# Designing a minibinder for a bacterial alpha/beta hydrolase

The surface covered by this binder is an exposed beta strand flanked by helices and loops, rich in nonpolar side chains. It belongs to a bacterial alpha/beta hydrolase fold-3 domain-containing protein, of which the sequence below may be one domain.

Target: MDLQLLLYPMLDDRTLSHGPQDRGRLVWTPGANRAAWSAYLSHPAGQDEQRPYAVGARRDDLTGLAPAWIGVGDLDLFYDEDVDYARRLEAAGVAVELHVEEGMYHGADALPGTADAPSMVALRGRMAEAVRAAMQREPLDRS

Starting 63-residue minibinder: GKRIRQYVEYFVIDLDDPDKKEIVVVEEDLGDDPSLLKPPKPPKVSPNLIPLIPNRIIVVDRV

The two are predicted to dock like this:
Amino acid sequence: MDLQLLLYPMLDDRTLSHGPQDRGRLVWTPGANRAAWSAYLSHPAGQDEQRPYAVGARRDDLTGLAPAWIGVGDLDLFYDEDVDYARRLEAAGVAVELHVEEGMYHGADALPGTADAPSMVALRGRMAEAVRAAMQREPLDRS
Amino acid sequence: GKRIRQYVEYFVIDLDDPDKKEIVVVEEDLGDDPSLLKPPKPPKVSPNLIPLIPNRIIVVDRV
Repeated sequence: MDLQLLLYPMLDDRTLSHGPQDRGRLVWTPGANRAAWSAYLSHPAGQDEQRPYAVGARRDDLTGLAPAWIGVGDLDLFYDEDVDYARRLEAAGVAVELHVEEGMYHGADALPGTADAPSMVALRGRMAEAVRAAMQREPLDRS
Repeated sequence: GKRIRQYVEYFVIDLDDPDKKEIVVVEEDLGDDPSLLKPPKPPKVSPNLIPLIPNRIIVVDRV
């Protein structure tokens, strides 16, 4: 795998509030996140979870993962967990690019009312460039 | 060569019954042309269900 491109990934079942920066007011809220995680896990979100791949943010060993491009809006409920994951990947020696889209709420790139906005067209262009760069990159394990 | 695959995960849940859930993964092969990246279309679901926001994953891998 030469690239994993992750757009506003849902990583942490412990994200149960708007937090001090008051994120997640639109589209994907703490209530929706709690309900989705609880349904996925078959127990209340935020409780003990020991299954090694059930919750992305709870993974301890990130070494050897593919180069990552991570995008998230600064209004997105997932902002803090996605920034943290990018930092953890970097600390594990994984090549990572983090793109924070100012003023973007969750899903704005895909929703009919906002998907064609100039900022979302530009975002998809950035994603395409990251993919193009990975298409041209030599695999590290072959050099 | 290399291929571009897009995986869009949808959490499809009944907000009135959160134990009734489905994860739908829509996979697309975009070939070798990243200019084909488009806004994903949510899956068609029963009227009682809500397709929740995509967790968009794009993978470049060797074939």

Binder Arg56, Ile58 and Val60 pair their backbones with the target between Asp2 and Leu7, while binder Pro34 and Leu37 rest on a neighbouring helix. All structures and effects on binding here are a model's estimates, not measurements.

Each trial mutates the parent sequence, meaning the best design so far. Mutations are always in the binder, and residues with three-letter names are the target's unless marked otherwise.

1. What happens on changing phenylalanine 11 to histidine, arginine 56 to serine and arginine 62 to threonine? The phenylalanine has no steady contact, arginine 56 pairs with Leu7 and forms a salt bridge with Asp109, and arginine 62 touches Pro139 near Arg142. Prediction: The variant underperforms in silico, and the model cannot place it reliably. Losing the salt bridge is one plausible cause.

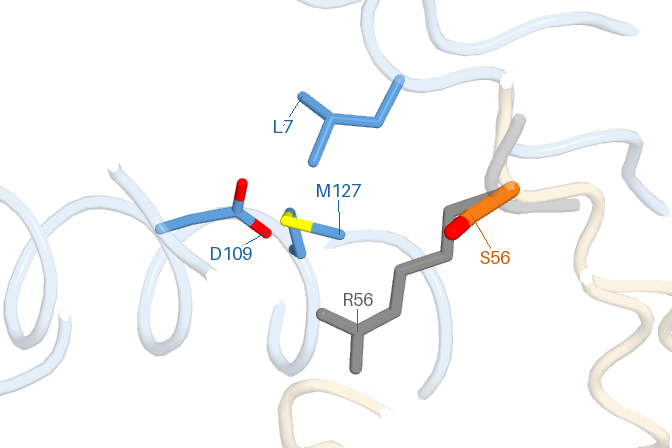
Arginine 56 (gray) to serine (orange), with target Leu7, Asp109 and Met127 in blue. Dashes in these pictures mark polar contacts in a single prediction; a bond that most other predictions lack is treated as absent in the text.

2. What follows from glutamine 6 to glutamate, proline 54 to valine and asparagine 55 to serine? The glutamine has no lasting partner, the proline grazes Tyr8 and His106, and the asparagine rests on Pro9. Prediction: The modelled interface improves greatly, and this becomes the parent sequence. Binder Val54 lies against Met10 and Trp28 and makes a backbone hydrogen bond to His106, while binder Ile53 gains Tyr8. Contacts with Ala39 and Tyr40 lapse. Valine supplies the backbone NH that proline lacks, which may help, although no mutation is tested alone.

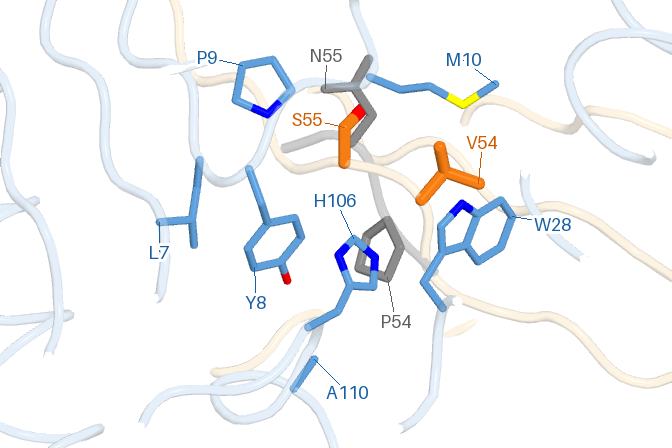
Proline 54 to valine and asparagine 55 to serine, near target Tyr8, Met10, Trp28 and His106.

3. How do proline 34 to glutamine, proline 39 to arginine and serine 55 to phenylalanine fare? Proline 34 touches Ala128, Val131 and Arg132, proline 39 touches Ala115 and Arg124, and the serine skims Leu7 through Met10. Prediction: Binding is less likely, by the model. The phenylalanine covers Tyr8, Pro9 and Met10, but the proline replacements give up Ala128 and Arg124, suggesting a poorer loop fit.

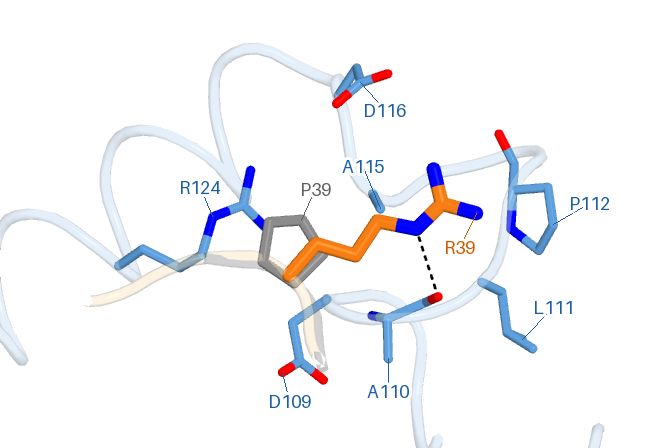
Proline 39 to arginine, near target Ala115 and Arg124.

4. What about glutamate 9 to proline and valine 59 to threonine? Only the valine has a steady partner, Met1. Prediction: The variant outperforms in silico, and both mutations are kept. Threonine still touches Met1, and binder Ser55 now hydrogen-bonds to the backbones of Tyr8 and Met10, so the benefit may be indirect.

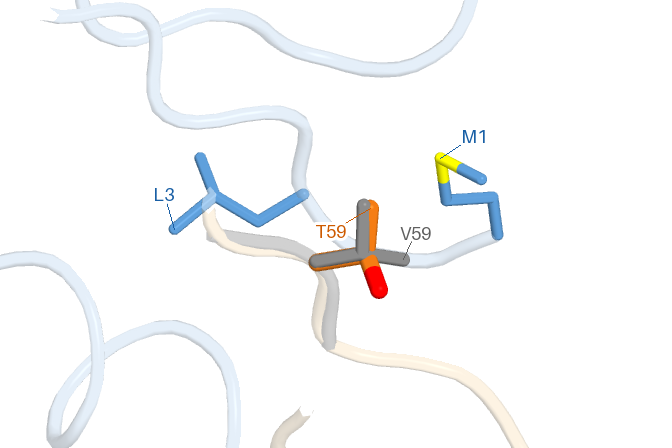
Valine 59 to threonine, beside target Met1 and Leu3.

5. What comes of aspartate 19 to serine, lysine 21 to asparagine and leucine 52 to lysine? The aspartate has no regular contact, the lysine brushes Ala35, and the leucine leans on Trp28. Prediction: This design is predicted to bind better and becomes the parent sequence. Binder Lys52 keeps Trp28 and adds a hydrogen bond to the Val27 backbone. Its hydrocarbon stem and polar tip may suit this spot, though the other mutations could contribute.

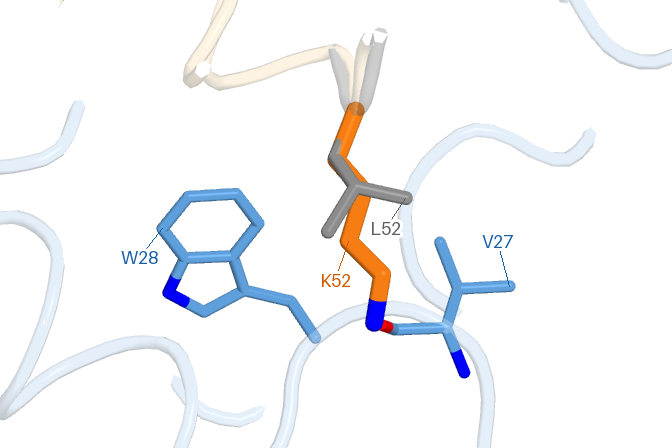
Leucine 52 to lysine, beside target Val27 and Trp28.

6. How does the binder respond to proline 39 to arginine, serine 55 to tyrosine and threonine 59 to arginine? The proline meets Ala115 and Arg124, the serine bonds to Tyr8 and Met10, and the threonine touches Met1. Prediction: The modelled interface deteriorates. Binder Arg39 bonds to the Ala110 backbone but leaves Arg124, and tyrosine trades serine's two hydrogen bonds for packing, probably a poor exchange.

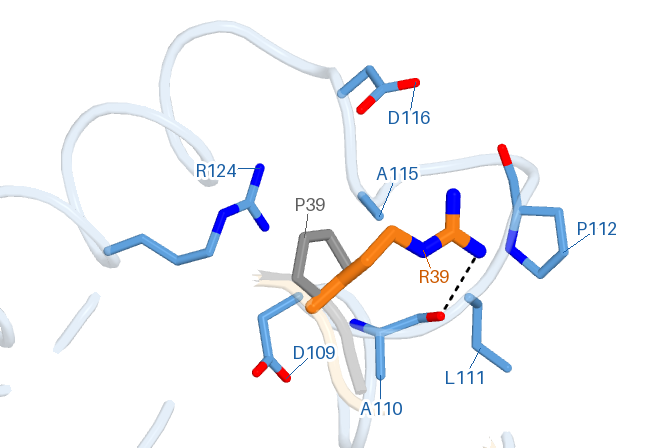
Proline 39 to arginine, with target Ala110, Ala115 and Arg124.

7. What results from proline 34 to phenylalanine, leucine 37 to aspartate and isoleucine 53 to alanine? The proline and leucine sit on the helix around Ala128, while the isoleucine touches Tyr8 and bonds to His106. Prediction: The variant is predicted to bind worse. Phenylalanine adds Met135, but aspartate abandons Met127 and Ala128, alanine loses Tyr8, and binder Pro39 and Pro40 lose their contacts. The lost packing seems to outweigh the gains.

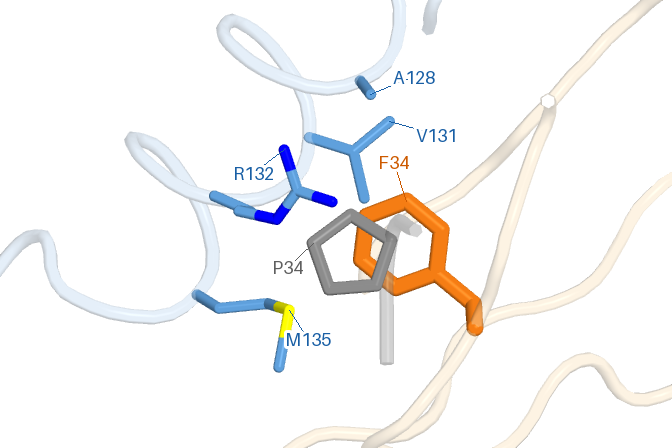
Proline 34 to phenylalanine, by target Ala128, Val131, Arg132 and Met135.

8. What is the effect of isoleucine 53 to valine, serine 55 to valine and aspartate 61 to proline? The isoleucine meets Tyr8 and His106, the serine bonds to Tyr8 and Met10, and the aspartate bonds to Met1. Prediction: The design underperforms in silico. Position 53 keeps its contacts, so the hydrogen bonds lost at 55 and 61 are likelier causes.

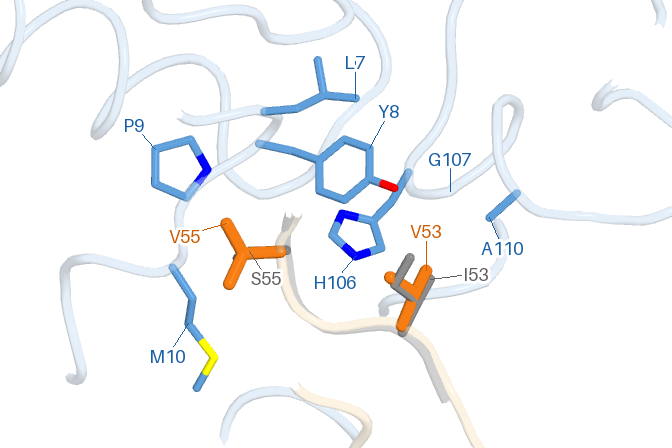
Isoleucine 53 to valine and serine 55 to valine, near target Tyr8, Pro9 and His106.

9. What happens with leucine 37 to glutamine, isoleucine 57 to leucine and arginine 62 to methionine? The original residues touch Met127 and Ala128, Leu6, and Asp2 and Pro139, respectively. Prediction: Modelled binding is about the same, and the parent sequence stays. Position 57 retains Leu6, while position 62 loses a salt bridge to Asp2. Binder Leu36 takes over Met127 and Ala128, perhaps compensating for position 37.

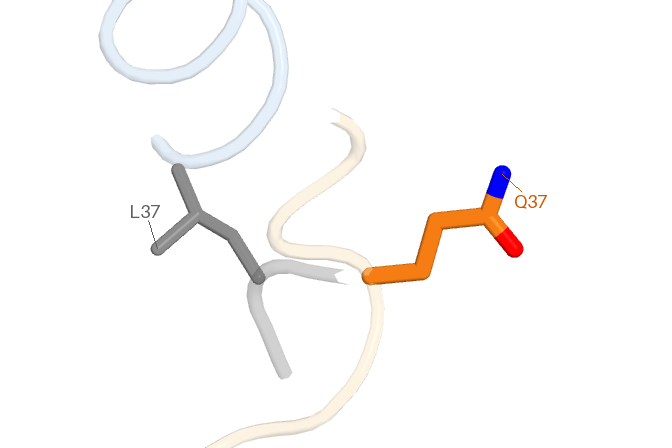
Leucine 37 to glutamine, with the old binder laid onto the new pose.

10. How do isoleucine 4 to valine, arginine 56 to isoleucine and valine 60 to glutamate fare? Isoleucine 4 touches Val131 and Met135, the arginine meets Leu7 and Asp109, and valine 60 nestles among Leu3, Ala134 and Met135. Prediction: The variant is far less likely to bind, by the model, and has no dependable placement. A charge in that nonpolar patch and the missing salt bridge could both contribute.

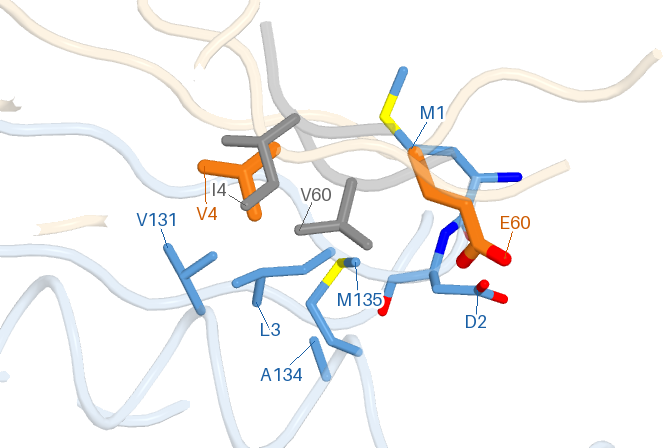
Valine 60 to glutamate and isoleucine 4 to valine, laid onto the parent's pose near target Leu3, Val131 and Met135.

11. What about asparagine 21 to leucine, lysine 38 to tyrosine and proline 39 to glycine? The first two graze Ala39 and Arg124 respectively, and the proline rests on Ala115 and Arg124. Prediction: The modelled interface deteriorates. Leucine settles against Ala35 and Ala39, but glycine makes little contact and may loosen the loop. Binder Lys52 also loses its bond to Val27.

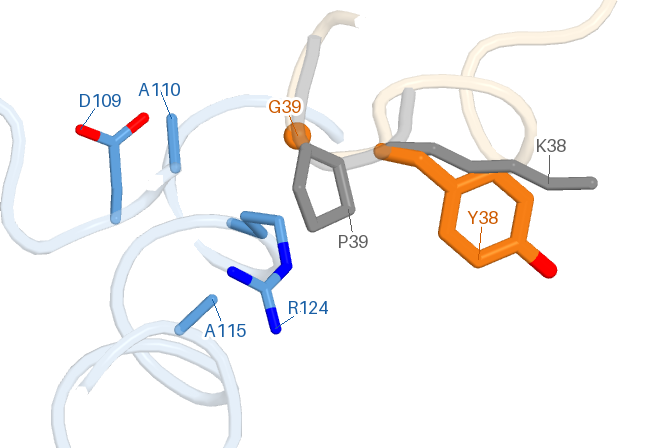
Proline 39 to glycine and lysine 38 to tyrosine, near target Ala115 and Arg124.

12. What follows from proline 39 to glutamine and valine 54 to histidine? The proline touches Ala115 and Arg124, while the valine touches Met10 and Trp28 and bonds to His106. Prediction: This design is predicted to bind worse. Glutamine gains a bond to Ala110, but histidine loses the His106 bond and binder Ser55 loses both of its own, suggesting a displaced loop.

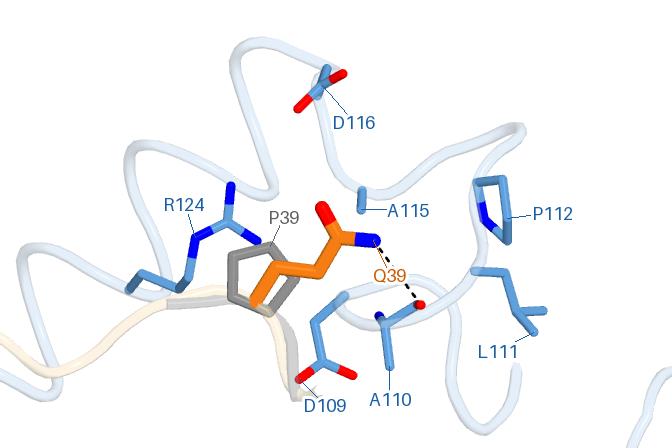
Proline 39 to glutamine, near target Ala110, Ala115 and Arg124.

13. What comes of isoleucine 53 to valine, valine 54 to leucine and isoleucine 57 to proline? The first two engage Tyr8, Met10, Trp28 and His106 between them, and the third lies against Leu6. Prediction: The variant underperforms severely in silico, with no trustworthy bound structure. Proline may distort the pairing strand, though the larger residue at 54 could also interfere.

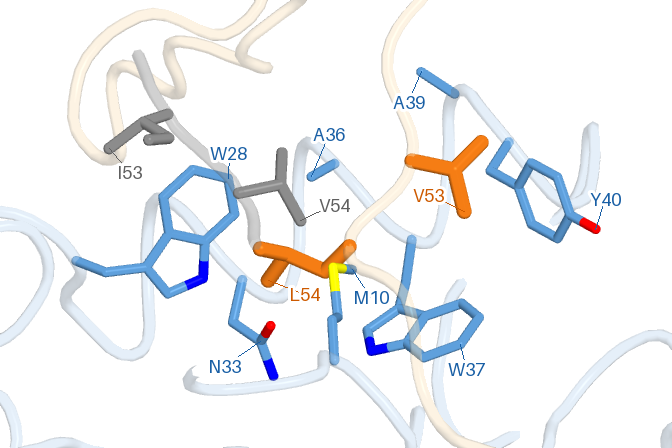
Valine 54 to leucine and isoleucine 53 to valine, laid onto the parent's pose near target Met10 and Trp28.

14. What results from phenylalanine 11 to histidine, lysine 38 to tyrosine and valine 54 to phenylalanine? In this parent sequence, phenylalanine 11 covers Trp28, Ala35 and Ala36. The lysine brushes Arg124, and the valine meets Met10, Trp28 and His106. Prediction: Binding is much less likely, by the model. Position 54 loses its His106 bond and binder Ser55 its packing against Tyr8, but most contacts survive, leaving the size of the drop unexplained.

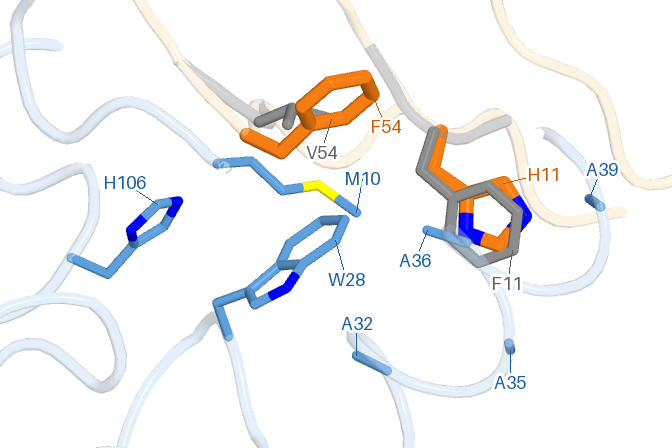
Phenylalanine 11 to histidine and valine 54 to phenylalanine, around target Met10, Trp28 and Ala36.

15. How does the binder respond to phenylalanine 11 to leucine and asparagine 21 to glutamate? The ring covers Trp28, Ala35 and Ala36, and the asparagine skims Ala39. Prediction: It is predicted to bind worse. Leucine keeps the ring's partners and adds Ala32, while binder Lys52 loses its Val27 bond. The ring may help seat this region.

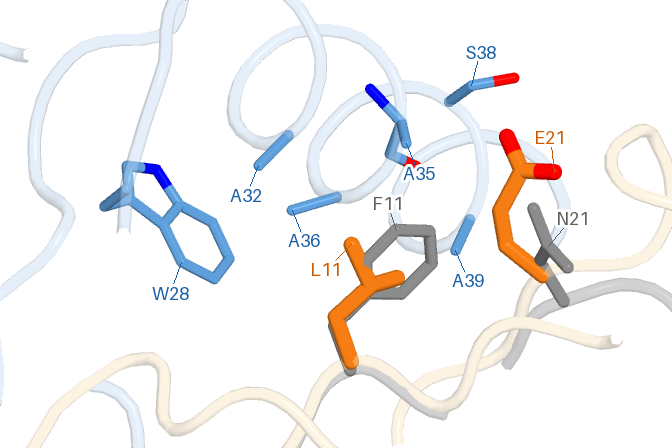
Phenylalanine 11 to leucine and asparagine 21 to glutamate, near target Trp28, Ala35 and Ala39.

16. What is the effect of phenylalanine 11 to isoleucine and valine 60 to isoleucine? The ring touches Trp28, Ala35 and Ala36, and the valine touches Leu3, Ala134 and Met135. Prediction: The design underperforms in silico. Both positions keep their partners, and position 60 adds packing against Asp2 and Val131. However, binder Lys52 and Asp61 lose hydrogen bonds, perhaps because the new shapes shift the fit.

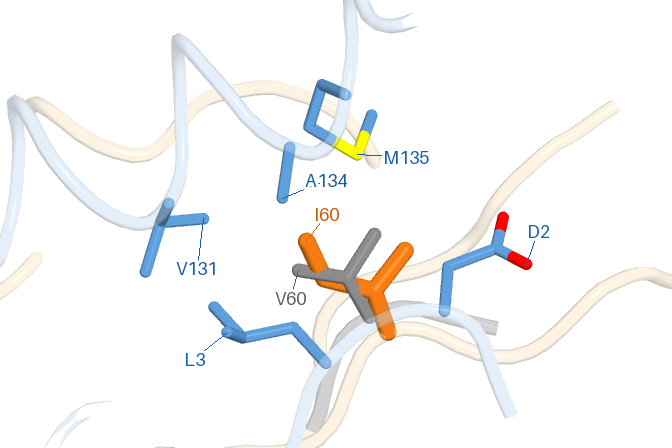
Valine 60 to isoleucine, among target Leu3, Val131, Ala134 and Met135.

17. What happens with phenylalanine 11 to lysine, arginine 56 to phenylalanine and valine 60 to asparagine? The original residues occupy the Trp28 patch, the site by Leu7 and Asp109, and the Leu3 patch, respectively. Prediction: The modelled interface deteriorates sharply, and no reliable arrangement emerges. Polar groups on two nonpolar patches, together with the lost salt bridge, are plausible reasons.

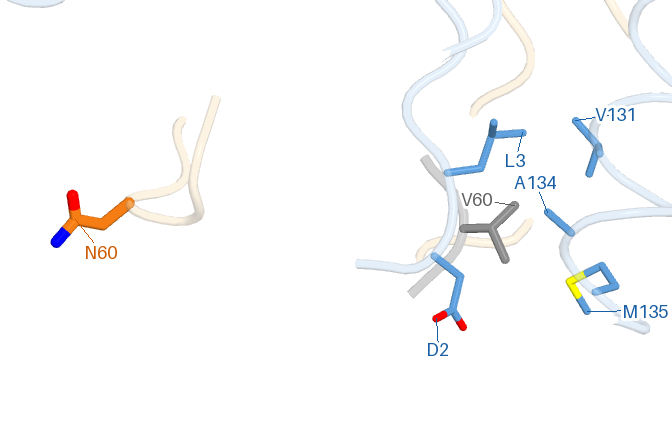
Valine 60 to asparagine, laid onto the parent's pose by target Leu3, Ala134 and Met135.

The best design carries the mutations of trials 2, 4 and 5. Its interface is modelled with confidence, and it is predicted to bind far better than the start.

Final sequence: GKRIREYVPYFVIDLDDPSKNEIVVVEEDLGDDPSLLKPPKPPKVSPNLIPKIVSRIITVDRV

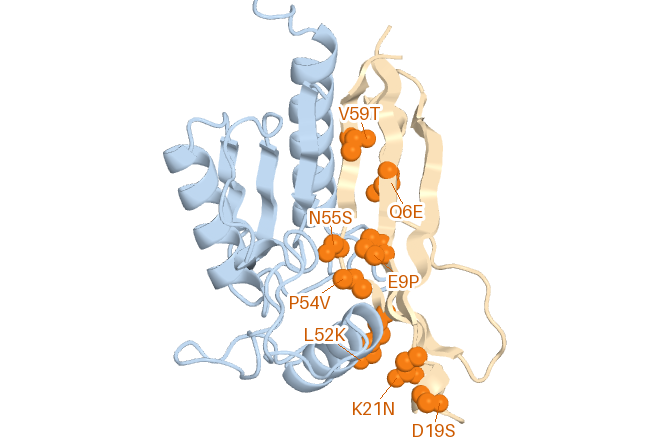
The final complex, with the target pale blue, the binder pale orange and side chains that differ from the start as orange spheres.

The predictions favor a binder whose strand, from position 56 to 60, pairs with the target's exposed strand, with arginine at 56 facing Asp109 and a compact nonpolar valine at 60. Just before it, they favor lysine at 52 by Val27 and Trp28, a branched nonpolar residue at 53 against Tyr8, valine at 54 against Met10 and Trp28, and a small, hydrogen-bonding serine at 55. Phenylalanine at 11 and prolines at 34 and 39 cover the flanks.

Designs fare worse in the model with proline inside the pairing strand, polar residues at 11 or 60, bulkier residues at 54 or 55, or a replacement for proline 39, although these mutations always come with others. Across the trials, the predictions favor preserving hydrogen bonds to the target's backbone over adding side-chain packing.